# Mutating an antibody Fv against bacterial ribosome hibernation promoting factor

The target is ribosome hibernation promoting factor, a bacterial protein that helps keep ribosomes dormant.

Target sequence: MNFNITARHFKLKDDLKNYVEEKVKKLDRYYDNILEVDVVLGWEKLNRYTELRIKVYNKQIVIKEVSDEIRKSFDLALDRAERQLKKYKEKLRNPAKSKTVEV

Starting Fv: VH: QVQLVQSGAEVKKPGESVKVSCKASGYTFTDAYMHWVRQAPGQGLEWMGWIDPEDGETQYNEKFKGRVTITADKSTSTAYMELSSLRSEDTAVYYCARHKGSDMYWGQGTTVTVSS VL: DIQMTQSPSSLSASVGDRVTITCKASQNIYYVLAWYQQKPGKAPKLLISSADTLKSGVPSRFSGSGSGTDFTLTISSLQPEDFATYFCQQRYGSRVTFGQGTKVEIK

Predicted structure:
């Protein structure tokens, strides 16, 4: 799995960097179809945002979340990403739940 | 402890200007935005603008742009709001509020009365 | 500018009631919404930031939910000290706006 963190308009401190790395490492351990995770953390005026891009075999999950706290925006983005990854994993393992029917 | 102490009540006539001060203490003045918000009697909260004391950048509510000036003095850790061409509808309590991260700490308010 | 519309404008409730106040934004503000309580003659008090984060010292009967354009403040069991006016505030745009307020009165 390829992993990248980018910080825009602020200095990424080690405590936040380590937090993000630990969470992505947990994500990779739980969801074995992940090819790439790109995390962009940014400050813009009053806003603190996270853009999260997760590549799986034939799909890319793209999420943006905005809060007034950078860790909050990352946690929100990650939570939404996990829900989407869970749905993707269920479709791969339970074809009867898919709208695609094999004959 | 964060403290915001505002200047005292003002009584003004239409056409005059008012300048309200907000003296900050208990934090690094340049590390937080300062907002100004007013509330007319029996009415809701109306945001007037903010200043970043670090570089003097401001944003204003368009309703007041042209009549309101927000400034900050780093040497005294004091923010100011000046409202010109006063009207009776400008009668309100004027608040300063320190904004850092998700937190908003409010001053005690300054009553400005505009009457003929 | 981003318009914030609160509903209802006022309500009457009894101690122990569950109270729900809604706030709608004219465009997506993600989670950049705060809730305030204001009592007569006092400055507003911040209750909730980032749509659902309860501020320190605020009773757990207060909760916030929602994202995007639709937000809710809930008081699970109304107490005598909760009779006040409540405001939502968006901070997503460079220009901040408040909802018009919701007055919660004793029945």
């Amino acid at each position: 799995m390829n992993f990248n963190i980018t910080a825009r308009h602020f200095k990424l401190k080690d405590d936040l960097k380590n937090y993000v790395e630990e969470k992505v490492k947990k994500l990779d351990r739980y969801y074995d179809n992940i090819l790439e995770v790109d995390v962009v953390l940014g400050w813009e005026k009053l806003n603190r945002y996270t853009e999260l891009r997760i590549k799986v075999y034939n799909k890319q999950i793209v999420i943006k979340e905005v809060s007034d706290e950078i860790r909050k925006s990352f946690d929100l983005a990650l939570d939404r990403a996990e829900r989407q990854l869970k749905k993707y994993k269920e479709k791969l393992r339970n074809p009867a739940k898919s709208k695609t029917v094999e004959v | 402890q964060v403290q915001l102490v505002q200047s005292g009540a003002e009584v003004k006539k239409p056409g005059e200007s008012v300048k309200v001060s907000c003296k900050a203490s208990g934090y690094t003045f340049t590390d937080a935005y300062m907002h100004w918000v007013r509330q007319a009697p029996g009415q809701g909260l109306e945001w007037m603008g903010w200043i970043d004391p670090e570089d003097g950048e401001t944003q204003y509510n368009e309703k007041f742009k042209g009549r309101v000036t927000i400034t900050a003095d780093k040497s005294t850790s004091t923010a100011y709001m000046e409202l010109s061409s006063l009207r009776s509808e400008d009668t309100a309590v004027y608040y300063c509020a320190r904004h850092k991260g998700s937190d908003m700490y409010w001053g005690q308010g300054t009553t400005v009365t505009v009457s003929s | 500018d981003i318009q914030m519309t609160q509903s209802p404008s006022s309500l009457s409730a009894s101690v122990g009631d569950r109270v729900t106040i809604t706030c709608k934004a004219s465009q997506n503000i993600y989670y950049v919404l705060a809730w305030y309580q204001q009592k007569p003659g006092k400055a507003p008090k911040l209750l909730i930031s980032s749509a659902d984060t309860l501020k320190s010292g605020v009773p757990s009967r207060f909760s916030g939910s929602g994202s995007g354009t639709d937000f809710t403040l809930t008081i699970s069991s109304l107490q005598p000290e909760d009779f006040a006016t409540y405001f939502c505030q968006q901070r997503y745009g460079s220009r901040v706006t408040f909802g018009q307020g919701t007055k919660v009165e004793i029945k």

The site includes strand residues Glu44, Asn47 and Lys64 through Ser67, loop residues Lys45, Leu46, Asp68 and Glu69, and helical residues Lys72 and Leu76. Numbering is sequential along each chain, and antibody residues carry the label VH or VL. All structures and binding outcomes here come from computation, not measurement. Each design is made from and compared with the parent, the best sequence up to that point.

Design 1. The variant with VL Val32 to Asp and VL Arg91 to His is predicted to bind far more weakly than the parent. In the parent, VL Val32 in CDR-L1 packs against target Val66 and Ser67, while VL Arg91 in CDR-L3 forms a salt bridge with target Asp68. The variant has no reliable modelled pose. Adding negative charge and removing positive charge near an acidic loop is a plausible cause.

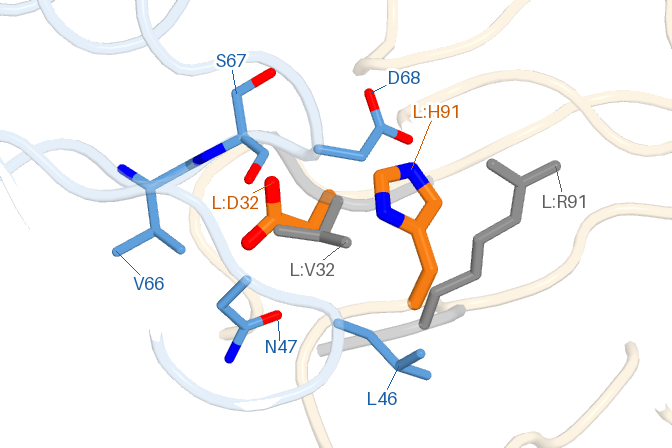
VL Val32 to Asp and VL Arg91 to His, laid onto the parent's pose near target Val66, Ser67 and Asp68, with old side chains gray, new ones orange and target residues blue. Dashes in these pictures mark polar contacts in a single prediction; the description keeps to bonds found in a majority of the models.

Design 2. Mutating VL Tyr30 to Leu and VL Ser50 to Ala greatly weakens predicted affinity. The parent's tyrosine, in CDR-L1, lies across target Lys64, Glu65 and Val66. Its serine, in CDR-L2, hydrogen bonds to target Ser67 and Asp68 and rests against Lys72. No convincing complex emerges, and either the missing ring or the missing serine hydroxyl could be responsible.

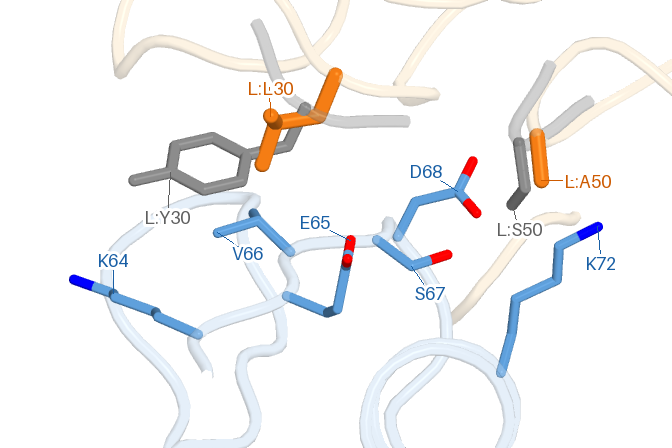
VL Tyr30 to Leu and VL Ser50 to Ala, with target Lys64 through Asp68 and Lys72.

Design 3. With VL Ser49 to Asn and VL Ser50 to Tyr, the computed verdict on binding is much worse. VL Ser49 is a framework residue that only grazes target Asp68, whereas its neighbor hydrogen bonds to it. Both replacements are larger and may crowd this loop, although the pose is too uncertain to show a clash.

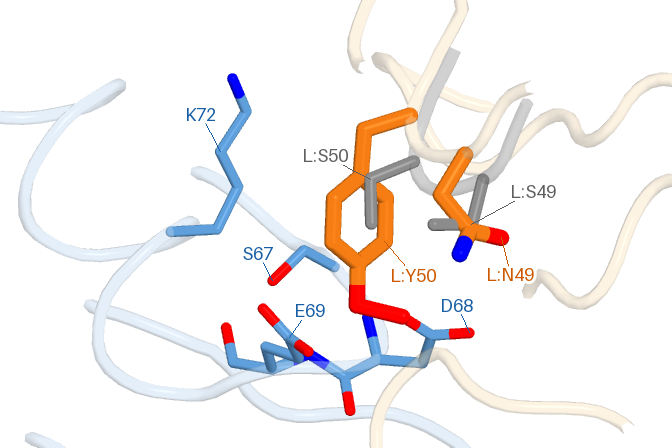
VL Ser49 to Asn and VL Ser50 to Tyr, with target Ser67, Asp68, Glu69 and Lys72.

Design 4. When VH Gly101 to Asn and VH Ser102 to Tyr are applied, binding is expected to weaken sharply. These CDR-H3 residues face target Asp68 and Glu69. The glycine just brushes them, while the serine packs against both and hydrogen bonds to Glu69 through backbone and side chain. The variant cannot be placed with confidence, perhaps because there is little room for added bulk.

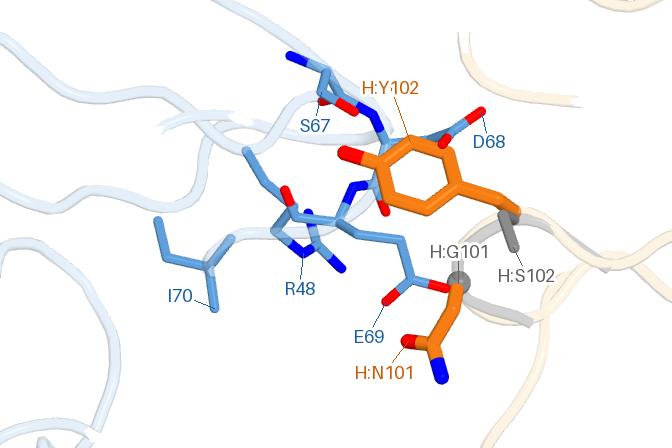
VH Gly101 to Asn and VH Ser102 to Tyr, laid onto the parent's pose near target Asp68 and Glu69.

Design 5. An Fv carrying VL Ser50 to Trp and VL Tyr92 to Ser falls far below the parent in predicted binding. Tryptophan puts a large ring where serine bonds to target Ser67 and Asp68. In CDR-L3, VL Tyr92 packs against target Val66 and reaches Asn47 through its backbone, and serine would cover much less surface. With no dependable pose, either mutation could explain the loss.

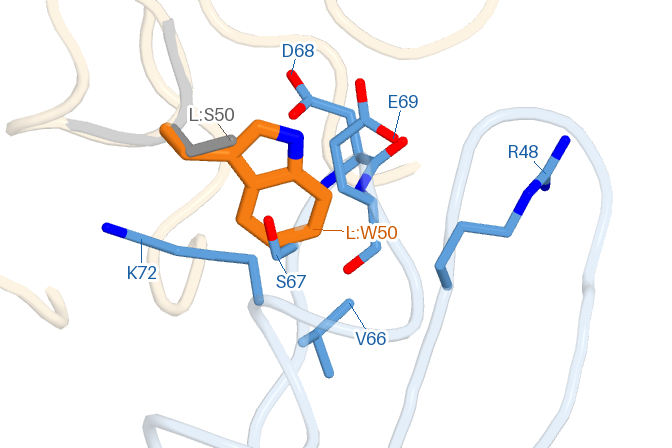
VL Ser50 to Trp, laid onto the parent's pose near target Ser67, Asp68 and Lys72.

Design 6. With VL Tyr30 to Glu and VL Val32 to Ile, modelled recognition of the target is poorer than in the parent. The glutamate still touches target Val66 but sits near the like charge of Glu65. The isoleucine adds packing against target Asn47 and Asp68, VH His35 and VH Trp50 reach target Leu46, and VL Arg91 gains a backbone bond to target Asn47. However, VL Tyr31 loses its packing on target Glu65 and its backbone bond to Val66, and VL Ser50 releases target Ser67. Repulsion and a loosened hold on the strand may outweigh the gains.

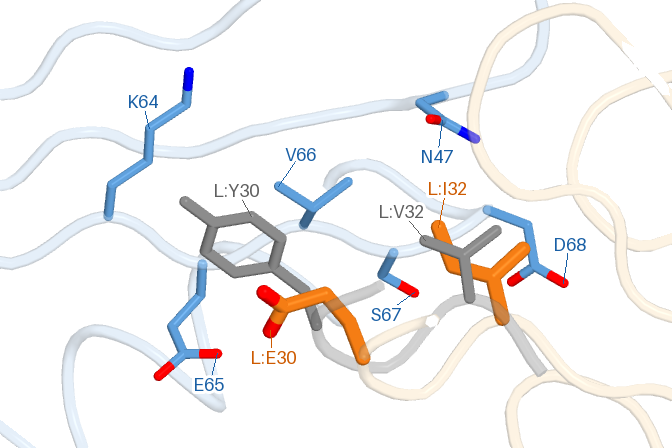
VL Tyr30 to Glu and VL Val32 to Ile, with target Asn47 and Lys64 through Asp68.

Design 7. The interaction made by the variant with VL Arg91 to Asp and VL Ser94 to Asn is predicted to lose much of the parent's strength. No trustworthy pose is found. VL Ser94 has no steady target contact in the parent, so the likelier cause is the charge reversal, which replaces the salt-bridge partner of target Asp68 with another acid.

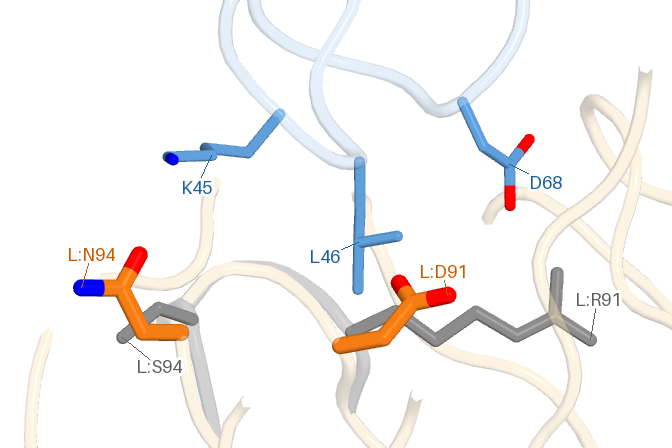
VL Arg91 to Asp and VL Ser94 to Asn, laid onto the parent's pose near target Lys45, Leu46 and Asp68.

Design 8. Mutating VL Tyr30 to Ile alone greatly lowers predicted affinity. It also leaves no well-defined pose, and here the effect belongs to a single position. Hydrophobicity is apparently not enough: tyrosine's long, flat side chain probably covers target Lys64 through Val66 in a way that a short, branched one cannot.

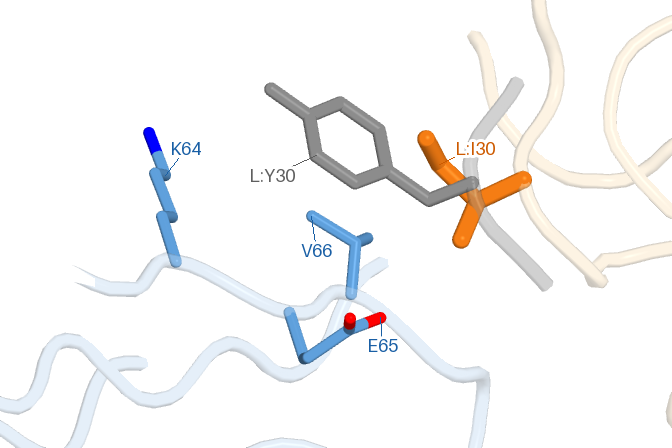
VL Tyr30 to Ile, with target Lys64, Glu65 and Val66.

Design 9. For VL Ser49 to Tyr with VL Asp52 to Ser, computed binding is worse. The tyrosine gains packing against target Glu69, but VH Ser102 loses its backbone bond to that residue. In CDR-L2, the salt bridge from VL Asp52 to target Lys72 becomes a hydrogen bond from serine. The new packing seems not to repay these losses. None of the mutations so far is kept.

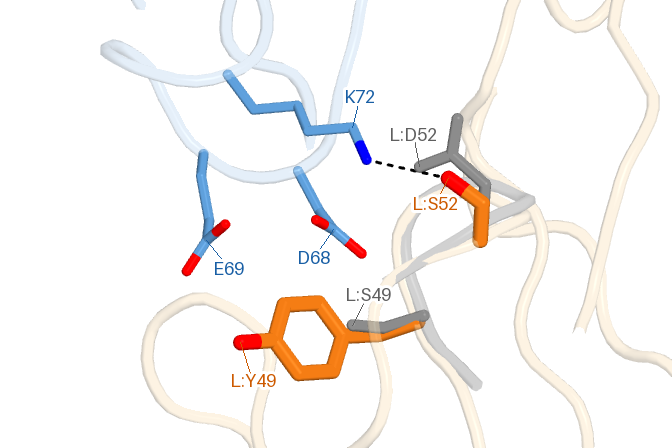
VL Ser49 to Tyr and VL Asp52 to Ser, with target Asp68, Glu69 and Lys72.

Design 10. When VH Ser102 to Gly is applied, binding is expected to strengthen. Glycine keeps the backbone hydrogen bond to target Glu69 but gives up serine's side-chain bond and packing, and VL Ser50 loses its bond to target Ser67. The contacts alone do not explain the gain, though a smaller, more flexible residue may let CDR-H3 settle with less strain. This design becomes the parent.

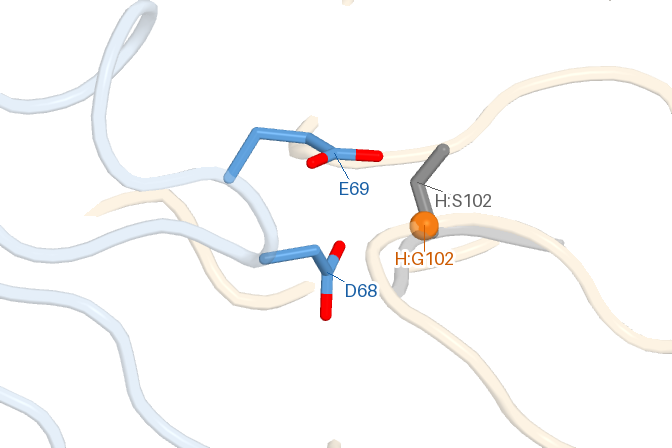
VH Ser102 to Gly, with target Asp68 and Glu69.

Design 11. The Fv carrying VH Ala32 to Ser underperforms the parent in predicted binding. Neither residue makes steady target contact from this CDR-H1 position. Elsewhere, VL Ser50 regains its bond to target Ser67 and VL Tyr30 loses its packing on target Lys64. Any effect is presumably indirect, and the mutation is dropped.

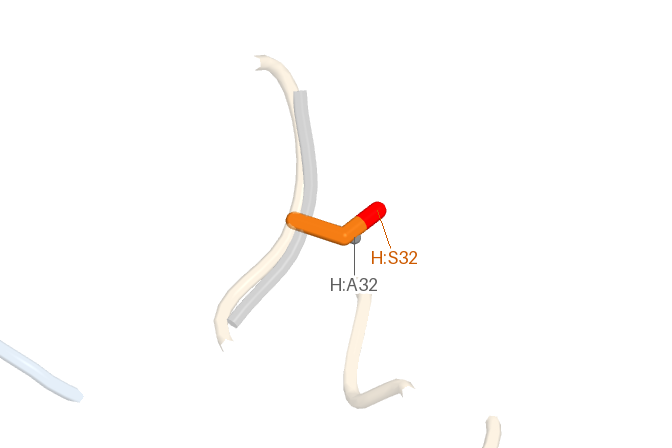
VH Ala32 to Ser, with no target residue close enough to be drawn.

Design 12. With VL Tyr31 to Phe and VL Gly93 to Arg, modelled recognition improves over the parent. In CDR-L1, phenylalanine loses contact with target Ser67 but keeps the packing on Glu65 and Leu76 and the backbone bond to Val66, so the hydroxyl appears dispensable. In CDR-L3, where glycine had no steady contact, the arginine's backbone hydrogen bonds to target Leu46 and Asn47. VH His35 also gains packing on target Leu46, and VL Ser94 on target Lys45. A better-seated CDR-L3 could explain the gain, but neither mutation is tested alone. Both pass into the new parent.

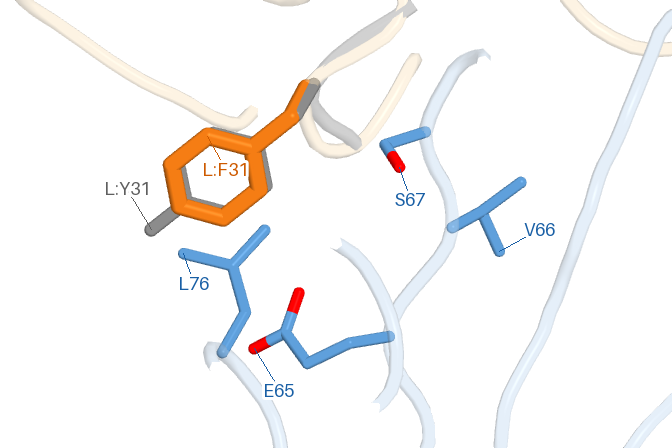
VL Tyr31 to Phe, with target Glu65, Val66, Ser67 and Leu76.

Design 13. The variant with VH Asp52 to Lys and VL Lys55 to Gln gains predicted binding strength over the parent. These positions, in CDR-H2 and CDR-L2 respectively, make no steady target contact before or after, so contacts offer no explanation. Longer-range electrostatics or altered loop support may contribute. Both mutations are carried forward.

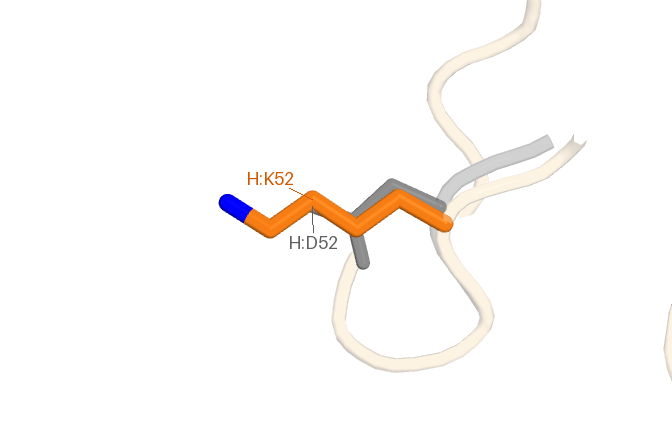
VH Asp52 to Lys, with no target residue near enough to appear.

Design 14. Mutating VH Gly102 to Pro and VL Tyr30 to Ser sharply reduces predicted affinity. Proline, which has no backbone NH, packs against target Glu69 but loses the hydrogen bond to it. The new serine bonds to the backbone of target Val66 in place of tyrosine's packing on Lys64 and Val66. VL Phe31 loses its hold on target Glu65 and Val66, and VL Ser50 trades a bond to the backbone of target Asp68 for one to Ser67. Both the strand and the acidic loop appear less securely held, and the parent stays.

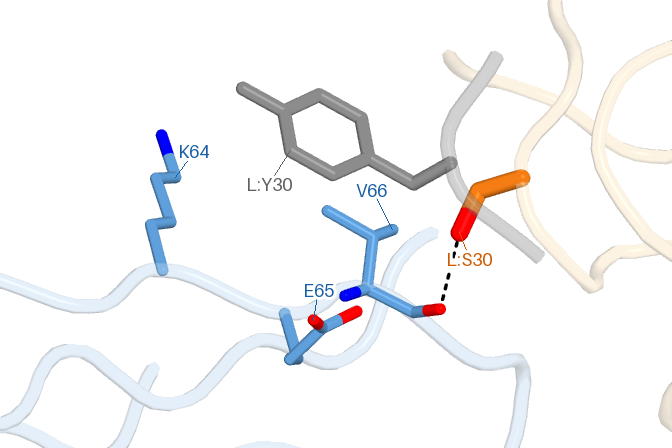
VL Tyr30 to Ser, with target Lys64, Glu65 and Val66.

Design 15. For VH Gly102 to Lys with VL Tyr92 to Asp, computed binding is far worse. No credible pose remains. Lysine might seem a good partner for target Glu69, but it adds bulk where glycine bonds through its backbone. Aspartate replaces a ring on hydrophobic target Val66 with a charge. Either could be disruptive, and neither is kept.

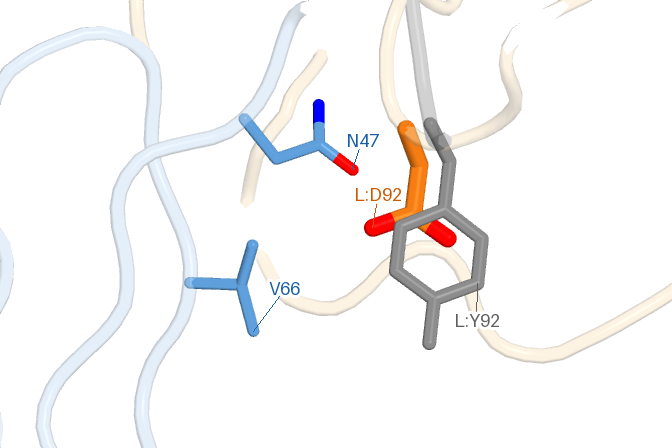
VL Tyr92 to Asp, laid onto the parent's pose near target Asn47 and Val66.

The best overall is design 13, which has a confidently modelled interface and far better predicted binding than the start. It carries VH Asp52 to Lys, VH Ser102 to Gly, VL Tyr31 to Phe, VL Lys55 to Gln and VL Gly93 to Arg.

Final Fv: VH: QVQLVQSGAEVKKPGESVKVSCKASGYTFTDAYMHWVRQAPGQGLEWMGWIKPEDGETQYNEKFKGRVTITADKSTSTAYMELSSLRSEDTAVYYCARHKGGDMYWGQGTTVTVSS VL: DIQMTQSPSSLSASVGDRVTITCKASQNIYFVLAWYQQKPGKAPKLLISSADTLQSGVPSRFSGSGSGTDFTLTISSLQPEDFATYFCQQRYRSRVTFGQGTKVEIK

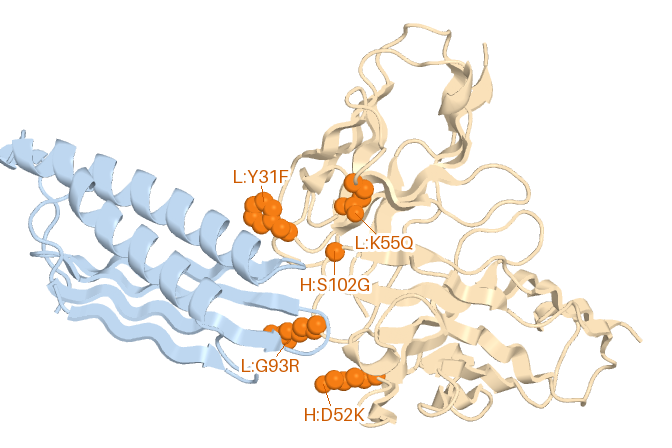
The whole final complex, with the target pale blue, the Fv pale orange and side chains that differ from the start as orange spheres.

The predictions favor a binder that covers the target strand around Val66 with aromatic rings at VL positions 30, 31 and 92, backed by VL Val32 and a backbone bond from VL Phe31. VL Tyr30 has the clearest support, since it is the only one of these replaced on its own. Target Leu46 is surrounded by VH Tyr33, His35, Trp50 and His99, while the backbone of VL Arg93 bonds to target Leu46 and Asn47. Opposite charges meet across the interface: VL Arg91 with target Asp68, VL Asp52 with target Lys72, and VH Glu57 with target Lys45.

Beside target Asp68 and Glu69, the predictions favor small residues, with serine at VL position 50 and glycine at VH position 102. They argue against bulk there, against new acids near target Glu65 or Asp68, and against losing the rings over the strand, though most of this evidence comes from paired mutations.